Interviewer: What surface of the target does the binder cover?

Designer: The target is a ribosome-associated protein from Micrococcaceae. The antibody Fv lies across a patch of loops, short helices and strands, where hydrophobic side chains mingle with charged ones. All structures and binding effects here are computational predictions, not measurements.

Interviewer: The target sequence is: MLVGDNRGMSTKSETLAIRDDMIRLGQALKLANVVEDGVEAREAIQAGDIQVNGETETRRGRQLHAGDVITIPELNLDLRIETA

The starting binder is: VH: QVQLQQSDAELVKPGASVKISCKASGYKFKIIYIHWVKQKPEQGLEWIGYIRLSTGTTKYNEKFKGKATLTADKSSSTAYMQLNSLTSEDSAVYFCKMETHTYWGQGTTLTVSS VL: DIVMTQSQKFMSTSLGNRVSVTCKASQNIGNKLAWFQQKPGQSPKTLIYSASNRHSGVPDRFTGSGSGTDFTLTINNVQSEDLAEYFCQQHFEDPLTFGGGTKLEIK

Co-folded model of the target and the binder:
């Protein structure tokens, strides 16, 4: 890993606006229409398909705040959490 | 199992248009990007662009703007690529793929012949 | 546009050997590099994404390494079914671009 490189960068980047100051990862994936429901969210997260801030996250309850970035490598997509 | 099924090979005359289809099934995520890639013997692979099935949002390689038009039918999970004003330079195998590093369709051979 | 260069167009090896296919990016692309295998008359297959992550079902004798500008696909214990052309592709920025390919011959 190169210092100051493009870790977490993807060709597609979108903002995910949240109402509160926190959202759990599983809820964030549903809100962004990445998955249909909580079962699909859990499966994708537990399979290691989802990264938070450049590192694989396997807990669907991982808390996210404004400025956190979800990466879905299979989609080459970043979702940046922002407050509405 | 993710599958991308493309339409059959096409033989067309110069100046015509053709529309190639790519039907997606078995996909894991609700967000689906369908990319199109051109392959000619001896010239390698060229990225044409992509379409997001759910929104119809497209992005094109500047080289193919005006040549290719990408559309989608979300209800059938099918992406389309129309190629216009065909010349012999458009003869190639065209692939669809779901994302830059995942699943590929079987390819559609296009032959443009007088 | 980011130019992807595979300096070896052809490589020849024997069964059981180890070969390395190299790819150089014209700028720093982090780890945003994929490797594909294409057998004659077939569509490409994804081997590696994000420089080192094997795609589902790919044998562990295929490994990817490197970051920044210099990347390597290593094939250990080469098998007869590895006869193919190997392409790198950057997925760092649009337009997505491919290397020119490296054809692996097994003698």

How do we name residues?

Designer: HC and LC mark the binder's heavy and light chains, each numbered sequentially. Unmarked residues are the target's.

Interviewer: True or false: HC Lys30Gly with LC Asp94Trp changes binding very little.

Designer: False; predicted binding deteriorates. In CDR-H1, HC Lys30 packs against Asn33, Val35 and Glu36 and forms a salt bridge with Glu36. Glycine keeps only the backbone hydrogen bond to Val34, and LC Trp94 merely grazes Lys12. The missing side chain plausibly matters.

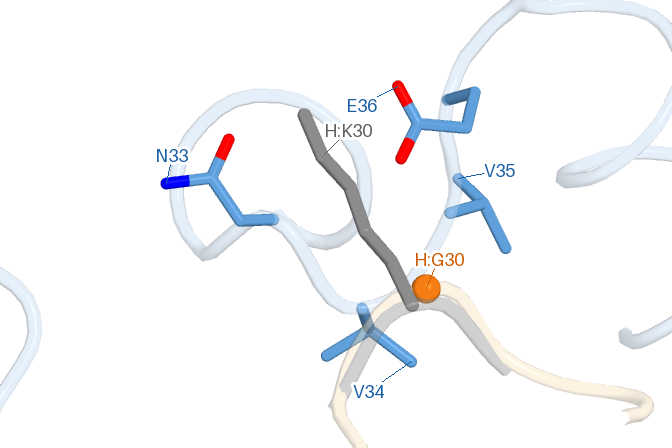
HC Lys30Gly beside Asn33 to Glu36, with the old side chain gray, the new orange and target residues blue. These views use one predicted model apiece and draw its polar contacts as dashes; the description keeps to bonds found in a majority of the models.

Interviewer: Do HC Lys28Gln, Ile31Met and Tyr50Gly with LC Gly30Ser weaken binding?

Designer: Yes, sharply in the prediction, which finds no reliable placement. Originally HC Lys28 pairs with Asp49 and Glu74, HC Ile31 touches Asn33, Val34 and Leu75, and HC Tyr50 rests against Lys12. Losing both a charge and a ring may be too much.

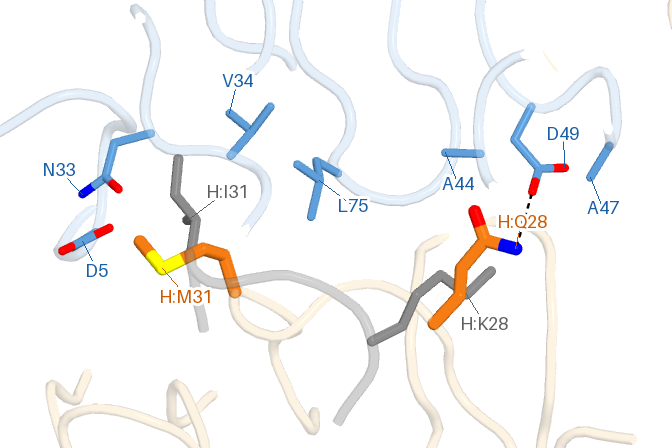
HC Lys28Gln and Ile31Met near Asn33, Val34, Asp49 and Leu75.

Interviewer: Is HC Phe29Arg with Lys30Tyr affinity-enhancing, affinity-reducing or neutral?

Designer: Strongly affinity-reducing, as modelled, with no trustworthy pose. HC Phe29 sits among Val34, Ile72, Glu74 and Leu75, a mostly hydrophobic pocket that probably suits arginine poorly. Tyrosine also removes the charge that pairs with Glu36.

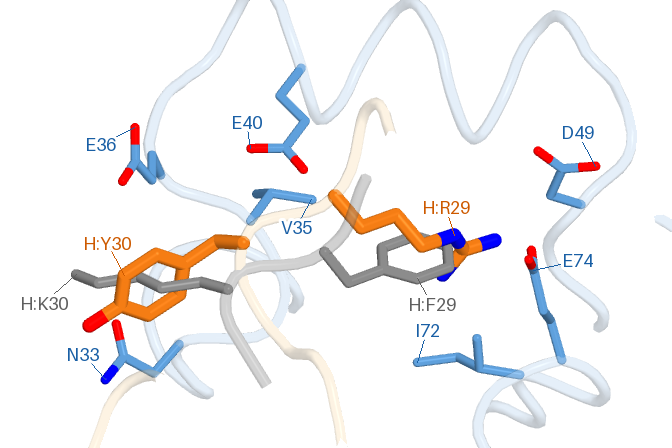
HC Phe29Arg and Lys30Tyr near Val35, Glu36, Ile72 and Glu74.

Interviewer: Say we engineer in HC Lys30Leu and Tyr33Trp. Gain, loss or no real change?

Designer: A predicted gain, and this becomes the current lead. Leucine gives up the Glu36 salt bridge but packs along Asn33 to Glu36, keeping the backbone bond. The larger tryptophan retains Lys12 and reaches Leu77. Either may help, and that salt bridge appears dispensable.

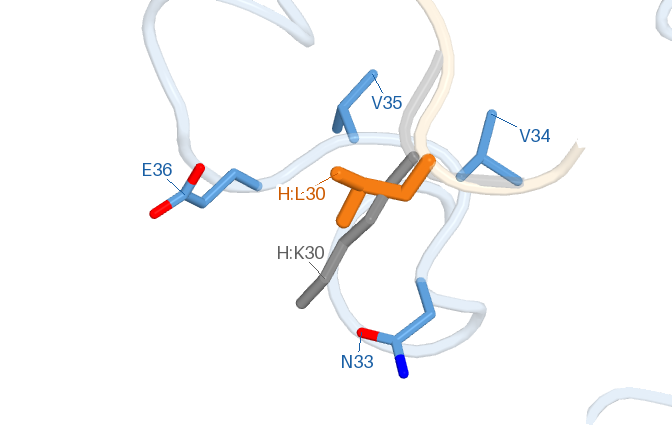
HC Lys30Leu alongside Asn33, Val34, Val35 and Glu36.

Interviewer: True or false: against the current lead, HC Arg52Lys and Tyr103Lys with LC Pro95Tyr and Leu96Ile make little difference.

Designer: False; computed binding falls steeply. HC Lys52 preserves the salt bridge to Glu14, and the other positions scarcely touch the target. Elsewhere, HC Tyr50 loses Lys12 and LC Phe92 loses its backbone bond to Ser10. Removing the proline may reshape CDR-L3.

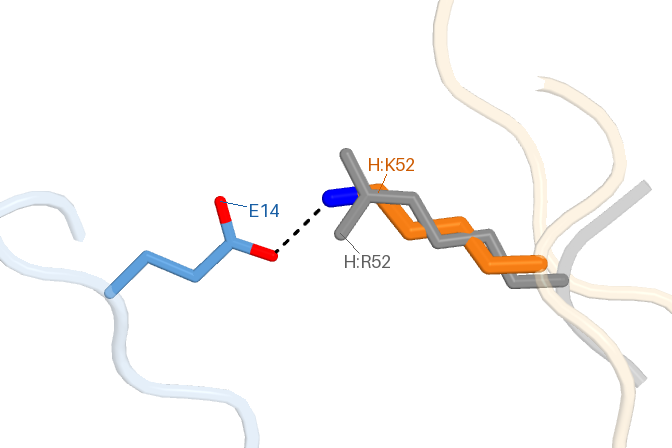
HC Arg52Lys beside Glu14.

Interviewer: Does HC Phe29Trp weaken binding?

Designer: Yes, it is predicted to. Tryptophan keeps phenylalanine's partners, adds Asp49 and Ile50, and hydrogen-bonds to Glu74, so the contacts don't explain the loss. The pocket may simply fit the smaller ring better.

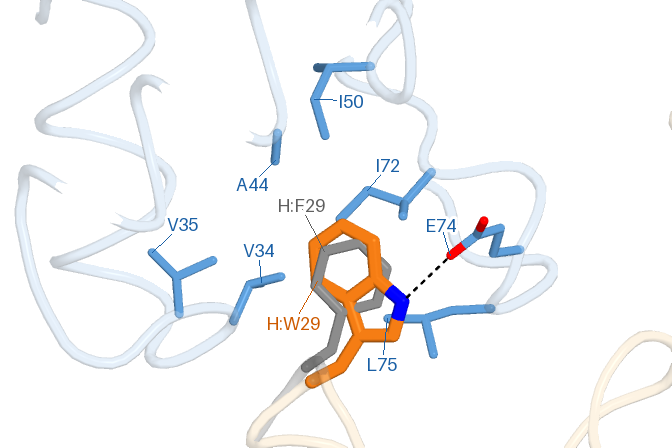
HC Phe29Trp among Val34, Ala44, Ile50, Ile72, Glu74 and Leu75.

Interviewer: How would you classify HC Thr100Leu with LC Asn53Arg, Glu93Ile and Leu96Trp?

Designer: Affinity-enhancing in the prediction, so all four enter the current lead. Three previously idle or marginal positions engage. HC Leu100, in CDR-H3, packs against Glu74 and Asn76 and forms a backbone bond with Glu74. LC Arg53 reaches Pro73 and the Gly48 backbone, and LC Trp96 hydrogen-bonds to Ser10. LC Ile93 remains peripheral. The benefit can't be assigned to one replacement.

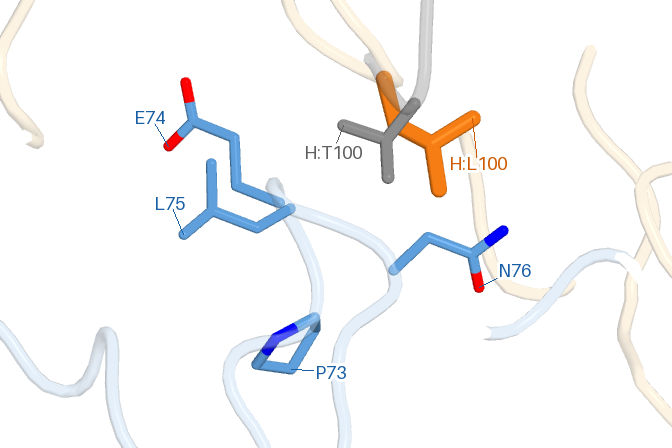
HC Thr100Leu beside Pro73, Glu74, Leu75 and Asn76.

Interviewer: Suppose we introduce LC Phe92Tyr. Gain, loss or neither?

Designer: No real predicted change, so phenylalanine stays. Both rings lie against Met9, with the same backbone bond to Ser10. The added hydroxyl seems to contribute nothing.

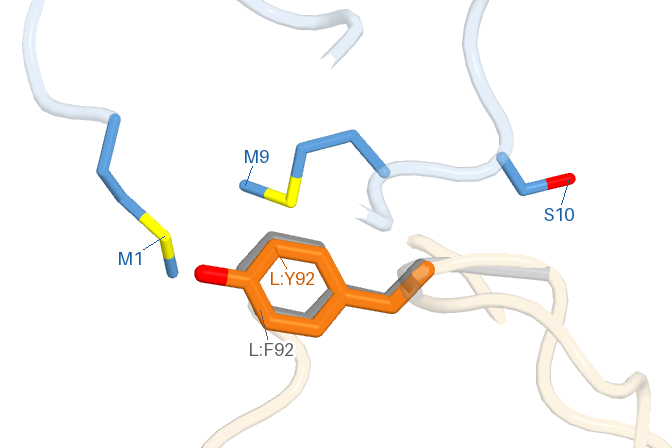
LC Phe92Tyr near Met9 and Ser10.

Interviewer: True or false: HC Ile31Arg and Tyr50Trp with LC Tyr49Trp and Trp96Phe leave binding much the same.

Designer: False; modelled binding is far worse. The new tryptophans keep their partners, but HC Arg31 loses Asn33, and LC Phe96 has no ring nitrogen to bond with Ser10. The binder shifts, breaking both HC Lys28 salt bridges. Arginine may fit badly beside hydrophobic Val34.

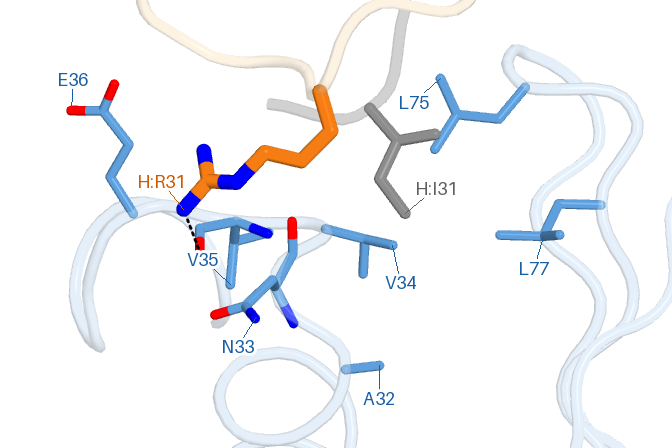
HC Ile31Arg near Asn33, Val34, Leu75 and Leu77.

Interviewer: Do HC Leu30Met and Ile31Arg with LC Lys32Asp and Asp94Glu weaken binding?

Designer: Yes, severely by prediction, leaving no dependable pose. The step disturbs both the CDR-H1 packing around Val34 and LC Asp94, which hydrogen-bonds to Gly8 and Ser10. HC Arg31 is again a suspect, though never tested alone.

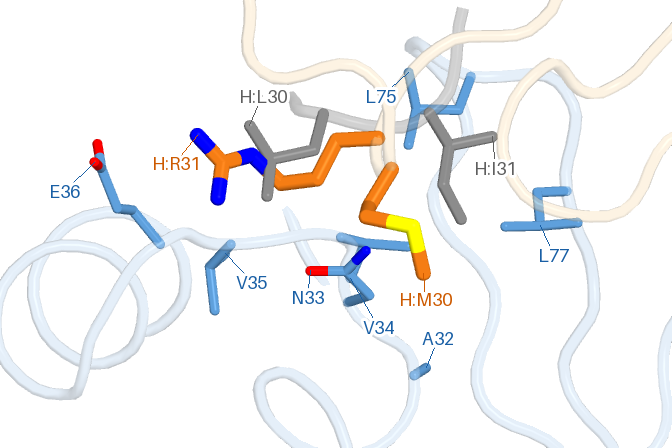
HC Leu30Met and Ile31Arg beside Ala32 to Glu36.

Interviewer: Where does HC His101Thr fall: enhancing, reducing or neutral?

Designer: Enhancing for predicted affinity, and it joins the current lead. Histidine only brushes Glu74, whereas threonine packs against it. HC Tyr27 now hydrogen-bonds to Glu74 and touches Leu75, although LC His55 and Asp94 each lose a contact. The smaller side chain may let the heavy-chain loops settle around Glu74.

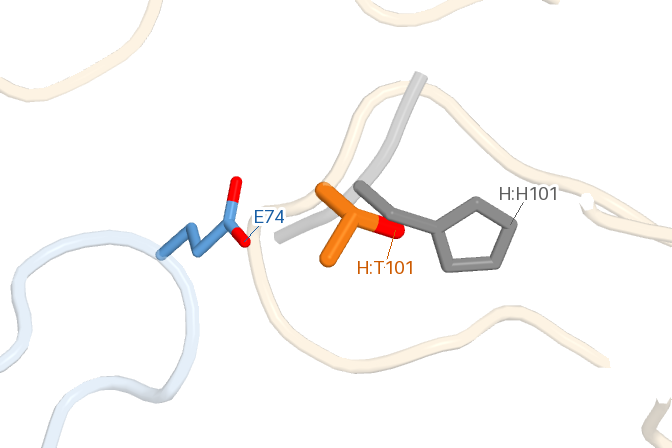
HC His101Thr next to Glu74.

Interviewer: Say we make HC Phe29Tyr and Leu30Asp with LC Arg53Gly and Ile93Tyr. Gain, loss or no change?

Designer: A computed loss. Aspartate brings negative charge near Glu36 and Glu40, probably causing repulsion. HC Tyr29 bonds to Glu74 but loses Val35 and Ala44, and LC Gly53 abandons Gly48 and Pro73. New contacts from LC Tyr93 to Asp5, Gly8 and Met9 apparently don't compensate.

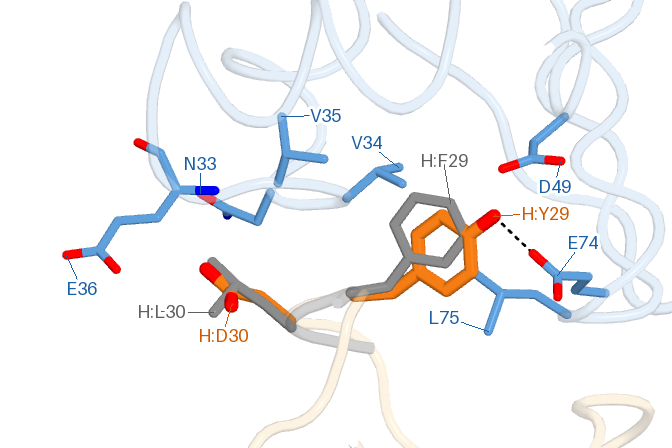
HC Phe29Tyr and Leu30Asp near Val34, Glu36, Glu74 and Leu75.

Interviewer: True or false: HC Lys59Asn, Glu99Ser and Leu100Ile with LC Phe92Trp hardly affect binding.

Designer: False; predicted binding drops heavily, and the pose moves. Short, neutral serine loses the Lys12 salt bridge and Asn76 hydrogen bond of HC Glu99, while HC Ile100 loses the backbone bond to Glu74. The other replacements change few contacts, which points toward CDR-H3.

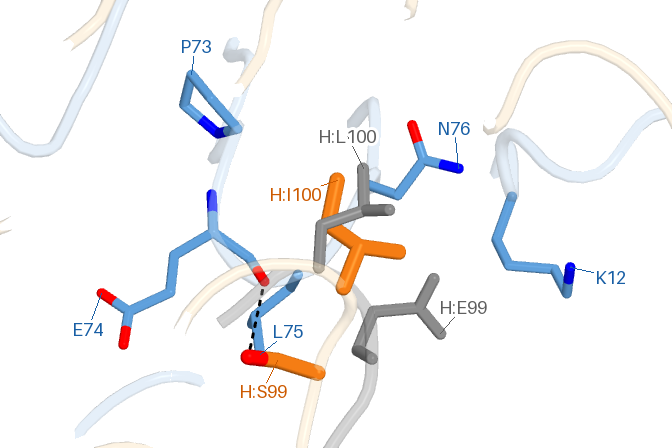
HC Glu99Ser and Leu100Ile near Lys12, Glu74 and Asn76.

Interviewer: Do HC Ile31Val with LC Lys32Asn, Phe92Tyr and Trp96Tyr weaken binding?

Designer: Yes, greatly, as modelled. The shorter valine only skims Asn33 and Val34. In a shifted pose, both new tyrosines contact Thr11 and their positions lose the bonds to Ser10, though LC Asn32 gains the Met9 backbone. LC Phe92Tyr is neutral alone, so suspicion falls on the others or the combination.

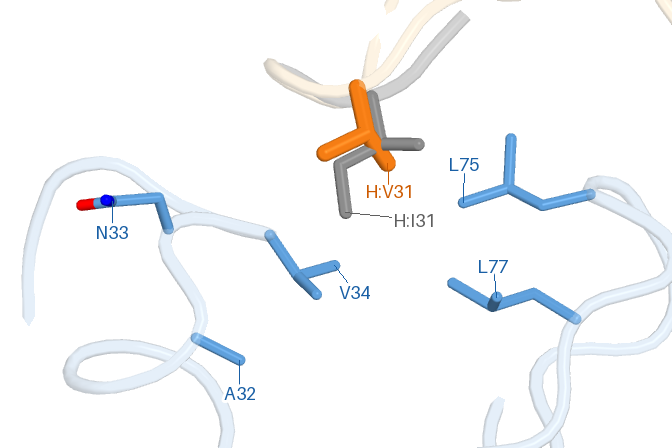
HC Ile31Val near Asn33, Val34, Leu75 and Leu77.

Interviewer: How do HC Lys28Tyr and Thr101Asn with LC Tyr49Lys and His91Asn classify?

Designer: Strongly affinity-reducing by prediction, without a credible placement. Three of the replaced residues contact Glu74, and LC His91 bonds to Ser10. Tyrosine cannot reproduce lysine's salt bridges to Asp49 and Glu74, which is one likely cost.

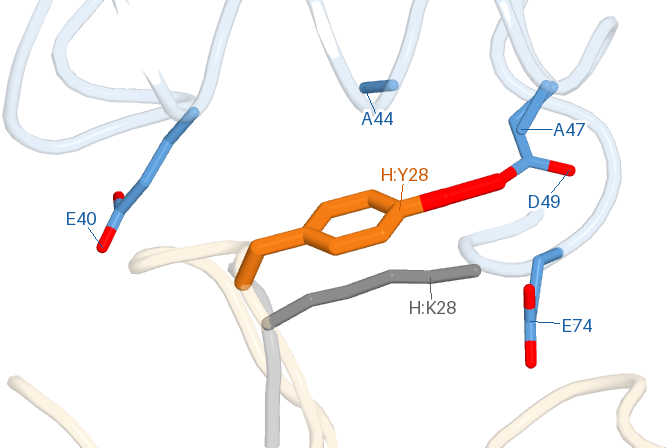
HC Lys28Tyr near Asp49 and Glu74.

Interviewer: Suppose we build HC Leu30Val and Tyr50Met with LC Ile93Val and Asp94Glu. Gain, loss or neither?

Designer: A large predicted loss. HC Val30 keeps leucine's contacts and LC Val93 touches Met9, but HC Met50 leaves Lys12, and LC Glu94 loses Gly8 and Ser10. The binder shifts, suggesting that the ring, the shorter acid or both help position it.

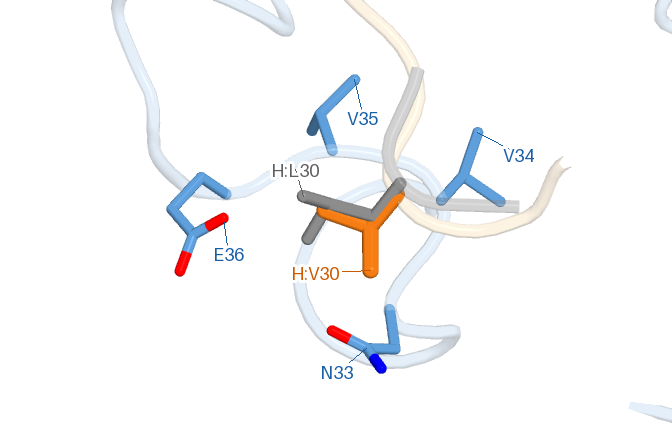
HC Leu30Val beside Asn33 to Glu36.

Interviewer: True or false: LC Tyr49Ser with Ile93Val changes binding very little.

Designer: True in the prediction, and the current lead stands. Serine gives up the framework tyrosine's contacts with Pro73 and Glu74, while valine packs against Met9, which isoleucine only grazes. Either both effects are small or they cancel.

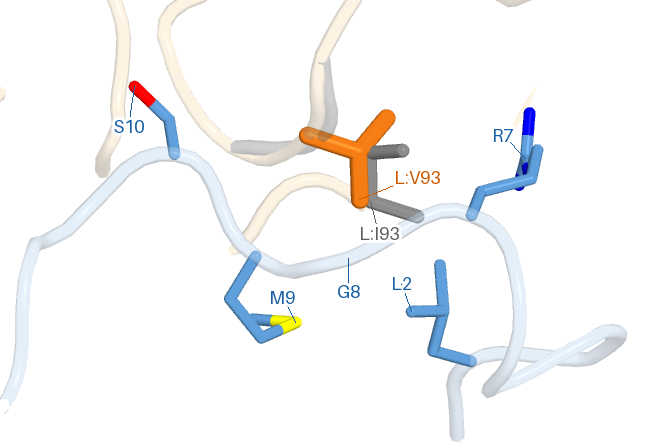
LC Ile93Val near Gly8, Met9 and Ser10.

Interviewer: Which design is best overall?

Designer: The one carrying HC Lys30Leu, Tyr33Trp, Thr100Leu and His101Thr with LC Asn53Arg, Glu93Ile and Leu96Trp. It is predicted to bind far better than the start, with a confidently modelled interface.

Its sequence is: VH: QVQLQQSDAELVKPGASVKISCKASGYKFLIIWIHWVKQKPEQGLEWIGYIRLSTGTTKYNEKFKGKATLTADKSSSTAYMQLNSLTSEDSAVYFCKMELTTYWGQGTTLTVSS VL: DIVMTQSQKFMSTSLGNRVSVTCKASQNIGNKLAWFQQKPGQSPKTLIYSASRRHSGVPDRFTGSGSGTDFTLTINNVQSEDLAEYFCQQHFIDPWTFGGGTKLEIK

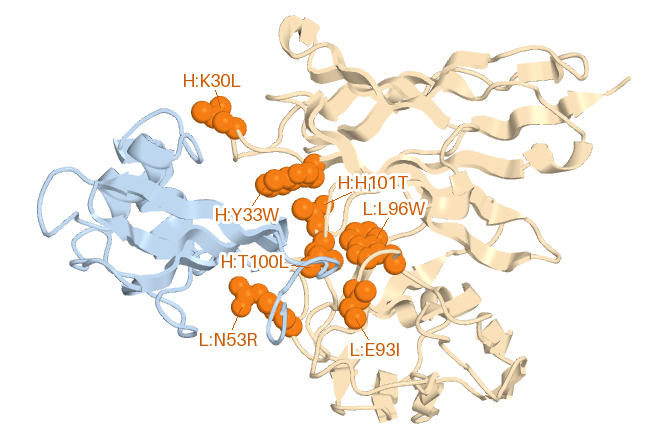
The final complex, with the target pale blue, the binder pale orange and side chains that differ from the start as orange spheres.

Interviewer: What does this target want from a binder?

Designer: The predictions favor hydrophobic packing around Val34 and Leu75, from HC Phe29, Leu30 and Ile31, with HC Trp33 reaching Leu77. They favor surrounding Glu74 with HC Tyr27, Leu100 and a compact Thr101, and matching charges: HC Lys28 to Asp49 and Glu74, HC Arg52 to Glu14, and HC Glu99 to Lys12, beside the HC Tyr50 ring. LC Arg53 reaches Gly48, while LC His91, Asp94, Trp96 and phenylalanine or tyrosine at LC 92 hold the Gly8 to Ser10 loop.

They disfavor tryptophan at HC 29. Less certainly, because the replacements come in groups, they disfavor arginine at HC 29 or 31, glycine or aspartate at HC 30, glutamate at LC 94, and removing the charges at HC 28 or 99.